# Designing a minibinder for 5-formyltetrahydrofolate cyclo-ligase

How does a small helical protein grip a surface that is partly greasy and partly charged? Burying nonpolar side chains is generally favourable, but taking water away from polar groups has a cost unless they find new partners. This site on 5-formyltetrahydrofolate cyclo-ligase from Bacteroidaceae poses that problem, with leucine, isoleucine and aromatic rings lying beside acids and lysines.

The target sequence: MSQNNETKIDSYITALMTVYSPATNESDATHWFSTEDVYEAIKKIDPGTSVSLEDVYNSLLMGGFRFQPRPGTLGCEFRWMFKQK

The starting binder, 72 residues long: DLIRALRIFLRLVRRYRGRLSDEEFRFFRSVGRNILRILEREESGEEELSEPERELIVIFAYKLMRNFPSLI

Co-folded model of the target and the binder:
Amino acid sequence: MSQNNETKIDSYITALMTVYSPATNESDATHWFSTEDVYEAIKKIDPGTSVSLEDVYNSLLMGGFRFQPRPGTLGCEFRWMFKQK
Amino acid sequence: DLIRALRIFLRLVRRYRGRLSDEEFRFFRSVGRNILRILEREESGEEELSEPERELIVIFAYKLMRNFPSLI
């Protein structure tokens, strides 16, 4: 079985979705993760993976998560809005 | 405790080696060892994880261990 980036990234995003659902607004969000936060965590645990930052971005987007400026950052930092189930 | 659970998990991966493909074995062993090392280093102060990193890694650890029984 060869590595498949699509299969691997889907597995990691599915894992996240067992704990988090997409937040629909800022008041629902319990956690704010950057695309880099997710990517770096995957790379730390699976450094041989060819999952890219773009793969993470696209998979979160396809999962229904919303990406927007973090409150209080003057629009300089974009984060994904997660709601803990 | 998650570190203890990962140590047990890695013993199970070795014990049930014959029921895993080479790719599955290397995947469970590699990812499991990496997570264990990271968490042990954080506990000892040799690794500094941001809160987001730590929460994500914990989720991945639980998912990894939960997936293993479904393969054997």
């Amino acid at each position: 079985m060869s590595q498949n980036n699509e299969t691997k990234i889907d597995s990691y995003i599915t894992a996240l979705m067992t704990v988090y659902s997409p937040a629909t607004n800022e008041s629902d969000a319990t956690h704010w993760f950057s695309t880099e936060d997710v990517y770096e965590a995957i790379k730390k645990i699976d450094p041989g993976t060819s999952v890219s930052l773009e793969d993470v971005y696209n998979s979160l987007l396809m999962g229904g998560f919303r990406f927007q400026p973090r409150p209080g950052t003057l629009g300089c930092e974009f984060r994904w809005m997660f709601k803990q189930k | 405790d998650l570190i203890r659970a990962l140590r047990i998990f890695l013993r199970l991966v070795r014990r049930y080696r014959g029921r895993l493909s080479d790719e599955e074995f290397r995947f469970f062993r590699s990812v499991g060892r990496n997570i264990l090392r990271i968490l042990e280093r954080e506990e000892s102060g040799e690794e500094e994880l941001s809160e987001p990193e730590r929460e994500l890694i914990v989720i991945f650890a639980y998912k990894l261990m939960r997936n293993f029984p479904s393969l054997i």

The binder's third helix lays Leu56, Ile59 and Phe60 across a patch that includes target Leu16, Val19, Ala41 and Ile45. Its second helix runs past target Lys44 and Ile45.

Every structure and effect described here comes from a model's assessment of the predicted interface, and none is measured. Each candidate is made from the best design so far, called the baseline, and compared with it.

## Candidate 1: F60L

With F60L, does the binder become less sticky toward the target?

Prediction: Yes, less sticky.

Binder Phe60, on the third helix, touches target Tyr12, Ala15, Leu16, Ala41, Ile42 and Ile45. With leucine, the model cannot place the binder reliably. In this sequence context, the smaller side chain may cover the patch less well. The starting design remains the baseline.

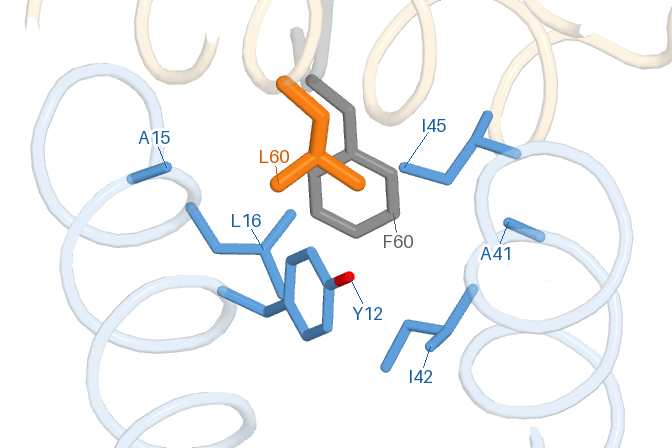
F60L, with the old side chain in gray, the new one in orange, and target residues including Tyr12, Leu16 and Ile45 in blue. Throughout, dashed lines are the polar contacts of just the one model drawn; some don't hold up in repeat predictions, and the text doesn't count them.

## Candidate 2: E23S and K63P

Does the variant with E23S and K63P bind less well than the baseline?

Prediction: Yes, less well, so neither edit is kept.

Binder Glu23, on the second helix, meets target Met1, while binder Lys63, on the third, rests against target Ala15. The variant's placement is uncertain. Proline lacks the backbone hydrogen that a helix needs, which makes it a suspect, but the two effects are not separated.

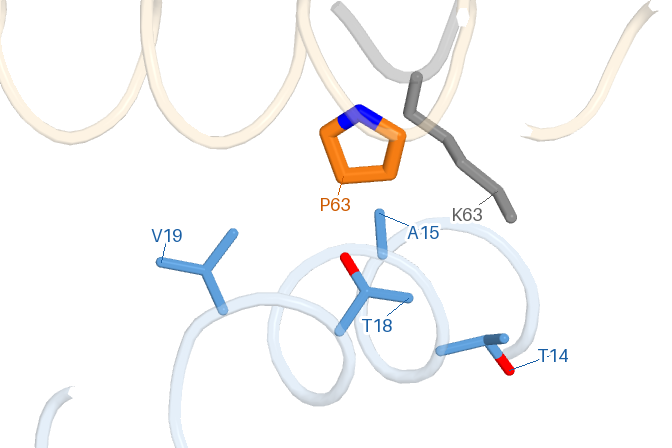
K63P beside target Thr14, Ala15, Thr18 and Val19.

## Candidate 3: E23S and F60L

Does pairing E23S with F60L favour or disfavour binding?

Prediction: It disfavours binding, and the baseline stands.

The edits shorten the side chains that reach target Met1 and the patch around target Leu16, and no dependable arrangement emerges. F60L already loses alone, so we learn only that serine does not rescue it.

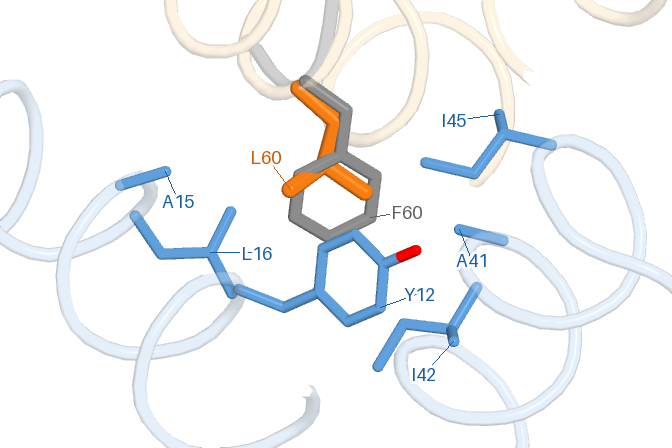
F60L among target Tyr12, Leu16, Ile42 and Ile45.

## Candidate 4: E53F

Is the binder less sticky with E53F?

Prediction: Yes, less sticky, and the edit is dropped.

Binder Glu53, on the third helix, only grazes target Glu40, Ala41 and Lys44. Phenylalanine leaves the docking unresolved. A bulky, uncharged ring plausibly suits this charged rim less well than glutamate does.

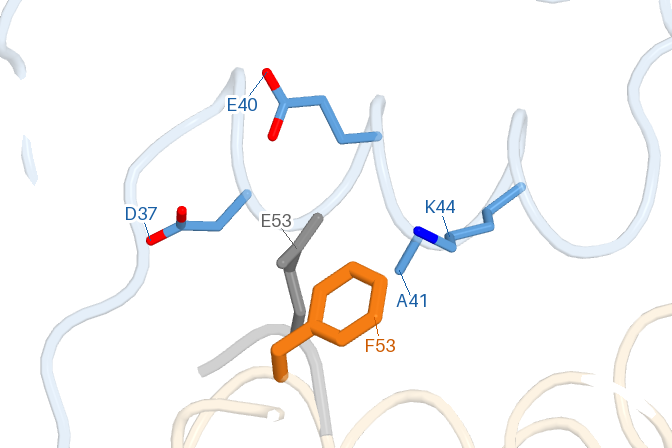
E53F near target Asp37, Glu40, Ala41 and Lys44.

## Candidate 5: E55R

Does the E55R variant bind less well than the baseline?

Prediction: No, about as well.

Binder Glu55, on the third helix, brushes target Tyr20, His31 and Phe33. Arginine lies against the latter two and hydrogen-bonds to His31, while binder Glu53 gains contact with target Lys44. These added contacts bring no clear advantage, perhaps because immobilising a flexible arginine has its own cost. Glutamate stays.

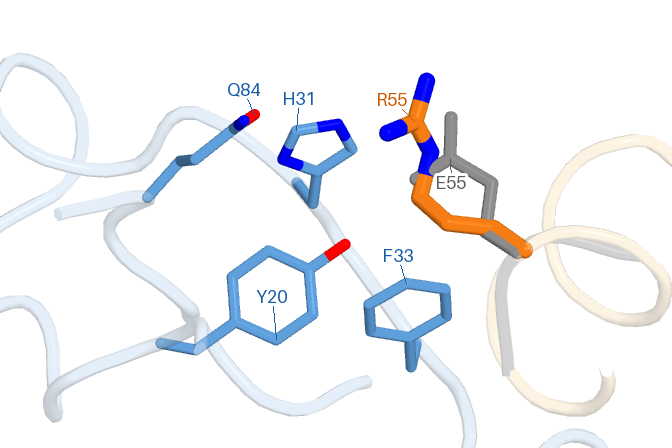
E55R beside target Tyr20, His31, Phe33 and Gln84.

## Candidate 6: N34V and I57W

Do N34V and I57W together favour or disfavour binding?

Prediction: They strongly disfavour it, and both are discarded.

Binder Asn34, on the second helix, hydrogen-bonds to the backbone of target Ile45. Binder Ile57, on the third, fits against target Ala41 and Ile45. Valine's side chain cannot make that bond, and tryptophan may be too large. Without a trustworthy structure or separate edits, we cannot divide the blame.

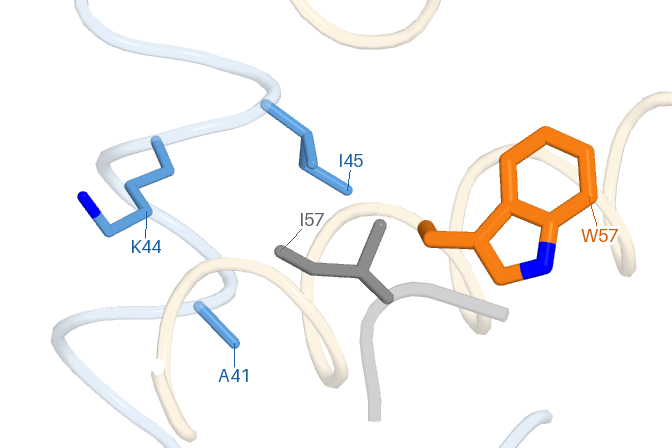
I57W, laid onto the earlier design's pose, near target Ala41, Lys44 and Ile45.

## Candidate 7: L56F

Does L56F make the binder less sticky?

Prediction: Yes, far less sticky, so leucine stays.

Binder Leu56 nestles among target Leu16, Phe33, Asp37, Val38 and Ala41. With phenylalanine, the model finds no convincing fit. Both residues are nonpolar, so the likely problem is shape: a rigid ring may not fit where a branched chain does.

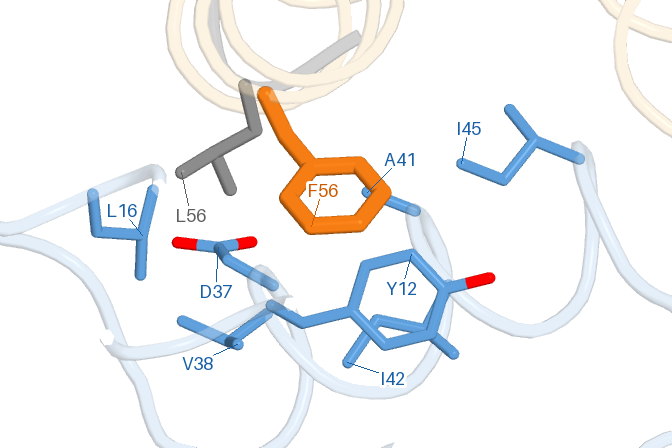
L56F, laid onto the earlier design's pose, among target Leu16, Asp37, Val38 and Ala41.

## Candidate 8: K63Q

Does the K63Q variant bind less well than the baseline?

Prediction: No, it binds better.

Binder Gln63 keeps lysine's contact with target Ala15 and also reaches target Thr18, forming a hydrogen bond. Elsewhere, binder Ile38 gains contact with target Ile45. A neutral amide pairs well with a threonine hydroxyl, which may explain the gain. K63Q joins the baseline.

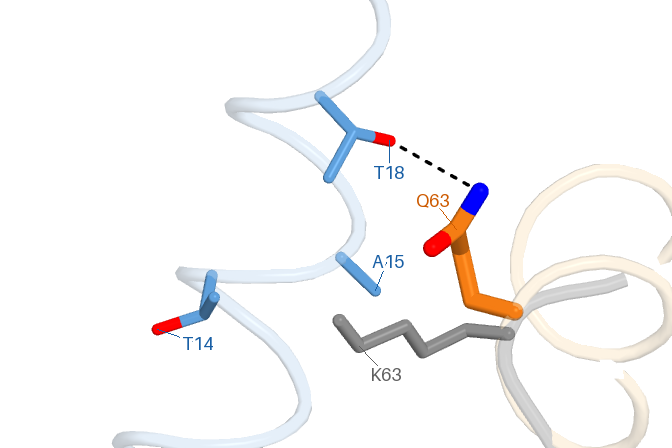
K63Q beside target Thr14, Ala15 and Thr18.

## Candidate 9: V31I

Would you expect V31I to favour or disfavour binding?

Prediction: It does neither.

On the binder's second helix, valine and isoleucine both touch target Ile45 and Asp46. The extra carbon seems to be tolerated but finds no new partner, and the baseline keeps valine.

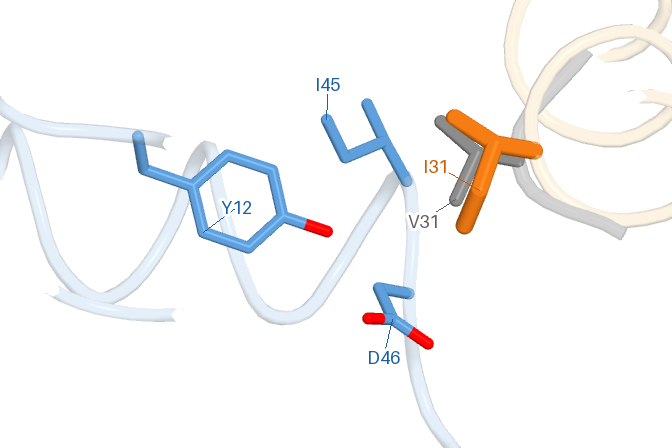
V31I near target Tyr12, Ile45 and Asp46.

## Candidate 10: N34H and I38L

With N34H and I38L, does the binder become less sticky?

Prediction: No, about equally sticky.

Binder His34 loses asparagine's hydrogen bond to target Ile45, but still touches that residue and adds target Pro47. One turn along the second helix, Leu38 keeps target Lys44 and lets go of Ile45. Binder Ile57 also loses contact with target Lys44. Gains and losses may cancel, and neither edit is adopted.

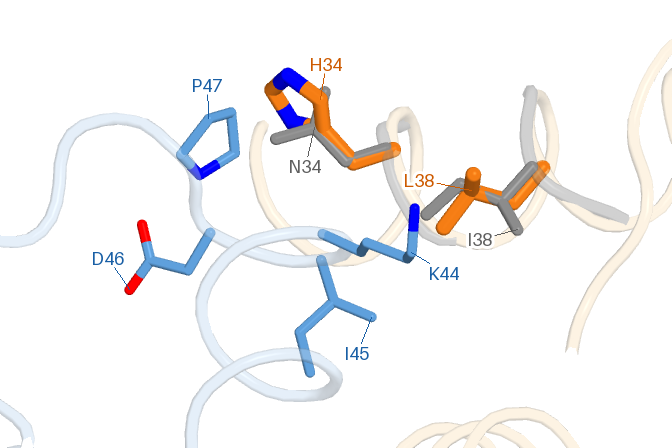
N34H and I38L beside target Lys44, Ile45, Asp46 and Pro47.

## Candidate 11: E53F

With Gln63 now in the binder, does an E53F variant bind less well than the baseline?

Prediction: Yes, less well, so glutamate remains.

Here binder Glu53 leans on target Lys44, and the ring again leaves the complex poorly defined. Removing a negative charge beside that lysine is a plausible cost.

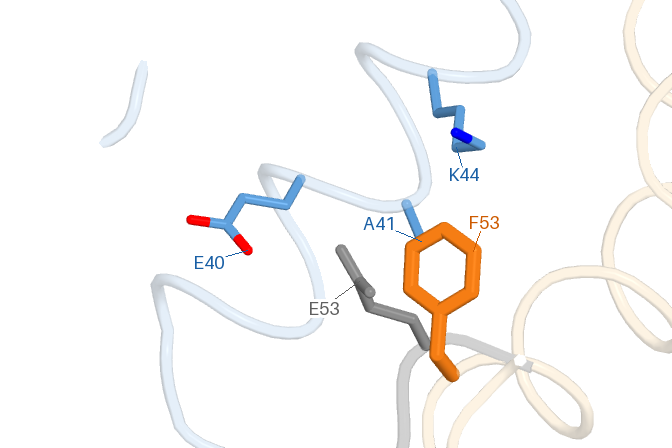
E53F near target Glu40, Ala41 and Lys44.

## Candidate 12: L56F and F60R

Does combining L56F with F60R favour or disfavour binding?

Prediction: It strongly disfavours binding, and the baseline is unchanged.

Binder Leu56 and Phe60 share target Leu16 and Ala41 at the centre of the patch. The variant cannot be positioned with confidence. L56F is already damaging in the starting design, so this pair cannot tell us what arginine contributes.

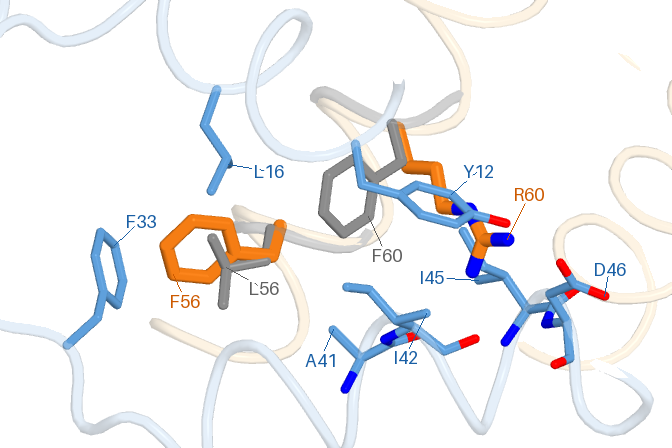
L56F and F60R, laid onto the earlier design's pose, near target Leu16, Phe33, Ala41 and Ile45.

## Candidate 13: F60R

Is the binder less sticky with F60R alone?

Prediction: Yes, far less sticky, and the edit is rejected.

Arginine brings a charge to where the binder's ring meets target Leu16, Ile42 and Ile45, and no reliable complex results. Those side chains cannot replace the water around a charged group, which probably makes burial expensive.

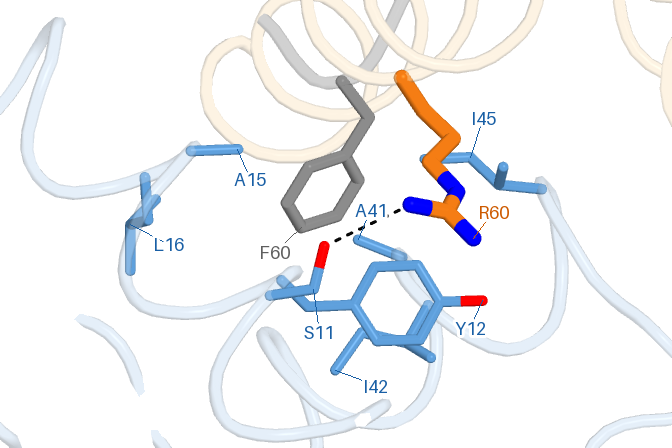
F60R among target Tyr12, Leu16, Ile42 and Ile45.

## Candidate 14: N67K

Does the N67K variant bind less well than the baseline?

Prediction: No, it binds better.

Neither asparagine nor lysine at this position on the binder's third helix makes a lasting contact with the target. Binder Phe27 regains its starting contact with target Lys8, but the contacts do not directly explain the improvement. Lysine's greater preference for helices is one possibility. N67K is carried forward with K63Q.

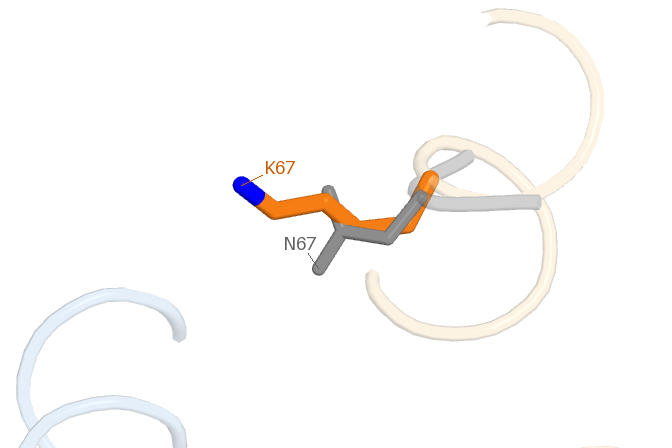
N67K, with no target residue close enough to be drawn.

## Candidate 15: I59V and F60L

Do I59V and F60L together favour or disfavour binding?

Prediction: They strongly favour it, and both enter the baseline.

On the third helix, Val59 retains isoleucine's contacts with target Leu16, Val19 and Tyr20. Binder Leu60 keeps only target Leu16 and Ile45 from phenylalanine's wider reach, and binder Glu53 comes close to the like charge of target Glu40.

These contacts do not explain the gain. Two smaller neighbours might let the helix settle better. However, the binder has also acquired Gln63 and Lys67 since F60L was tried alone, so we cannot credit the reversal to I59V.

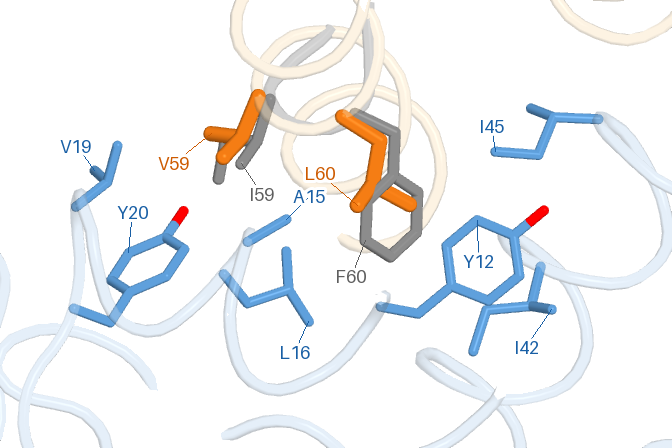
I59V and F60L near target Leu16, Val19, Tyr20 and Ile45.

## Candidate 16: E53F

On this baseline, does E53F make the binder less sticky?

Prediction: Yes, far less sticky, so it is not kept.

Binder Glu53 now forms a salt bridge with target Lys44 while lying against target Glu40. Phenylalanine removes both the attraction and the repulsion, and the binder's position becomes doubtful. The salt bridge may outweigh the nearby like charge, which would fit the larger loss here.

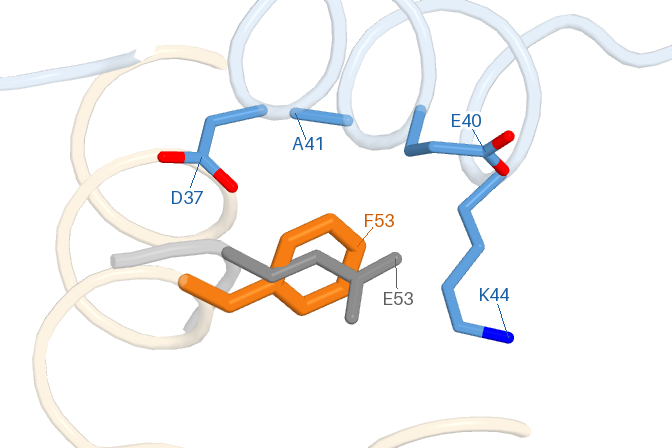
E53F beside target Asp37, Glu40, Ala41 and Lys44.

## Candidate 17: I38W and E55V

Does the variant with I38W and E55V bind less well than the baseline?

Prediction: Yes, less well, and both edits are set aside.

Binder Trp38 keeps contact with target Lys44 and adds a hydrogen bond to its backbone. Binder Val55 touches target Phe33 but loses glutamate's hydrogen bonds to target Tyr20 and His31. Meanwhile, binder Gln63 recovers its bond to target Thr18. The lost bonds may outweigh the gains, though either edit could be responsible.

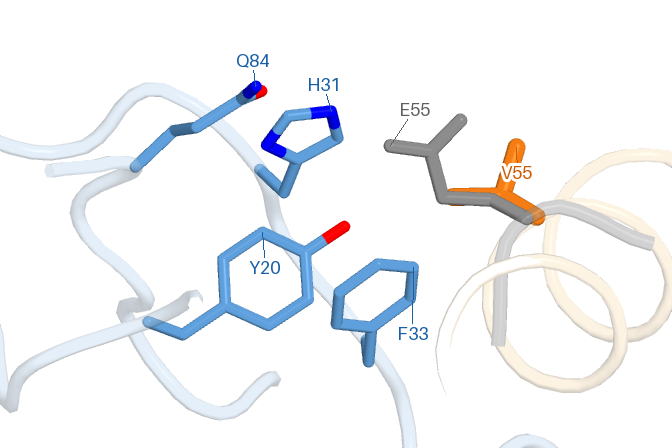
E55V near target Tyr20, His31, Phe33 and Gln84.

## What does this target want?

The best design carries I59V, F60L, K63Q and N67K. It is predicted to bind far better than the start, with a confidently modelled interface.

Its sequence: DLIRALRIFLRLVRRYRGRLSDEEFRFFRSVGRNILRILEREESGEEELSEPERELIVVLAYQLMRKFPSLI

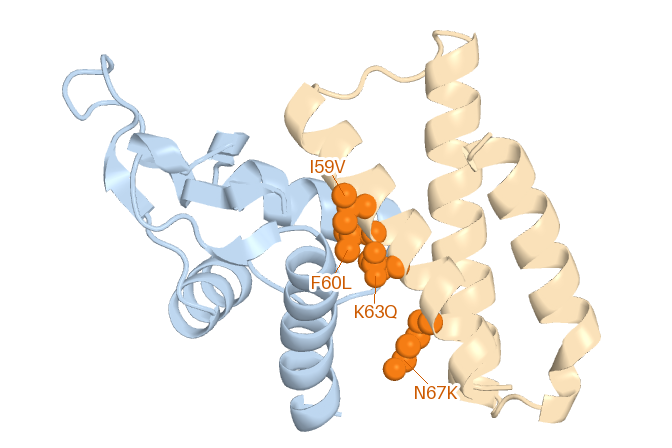
The final complex, with the target in pale blue, the binder in pale orange and the side chains that differ from the start as orange spheres.

The predictions favour a centre of modestly sized nonpolar side chains. Binder Leu56, Ile57, Val59 and Leu60 cover the patch around target Leu16, Ala41 and Ile45, with binder Val31 and Ile35 alongside. Leucine at binder position 60 is favoured only in company with the other retained edits, so they are best kept together.

Around that centre, the predictions favour polar partners: binder Glu53 for target Lys44, binder Glu55 for target Tyr20 and His31, and binder Gln63 beside target Thr18. Binder Asn34 bonds to the target backbone, though that bond appears replaceable, and binder Lys67 helps without steady contact.

In the binder, the predictions argue against phenylalanine at 53 or 56 and arginine at 60. Proline at 63, tryptophan at 38 or 57, and valine at 34 or 55 also deserve caution, although each is seen only as part of a pair.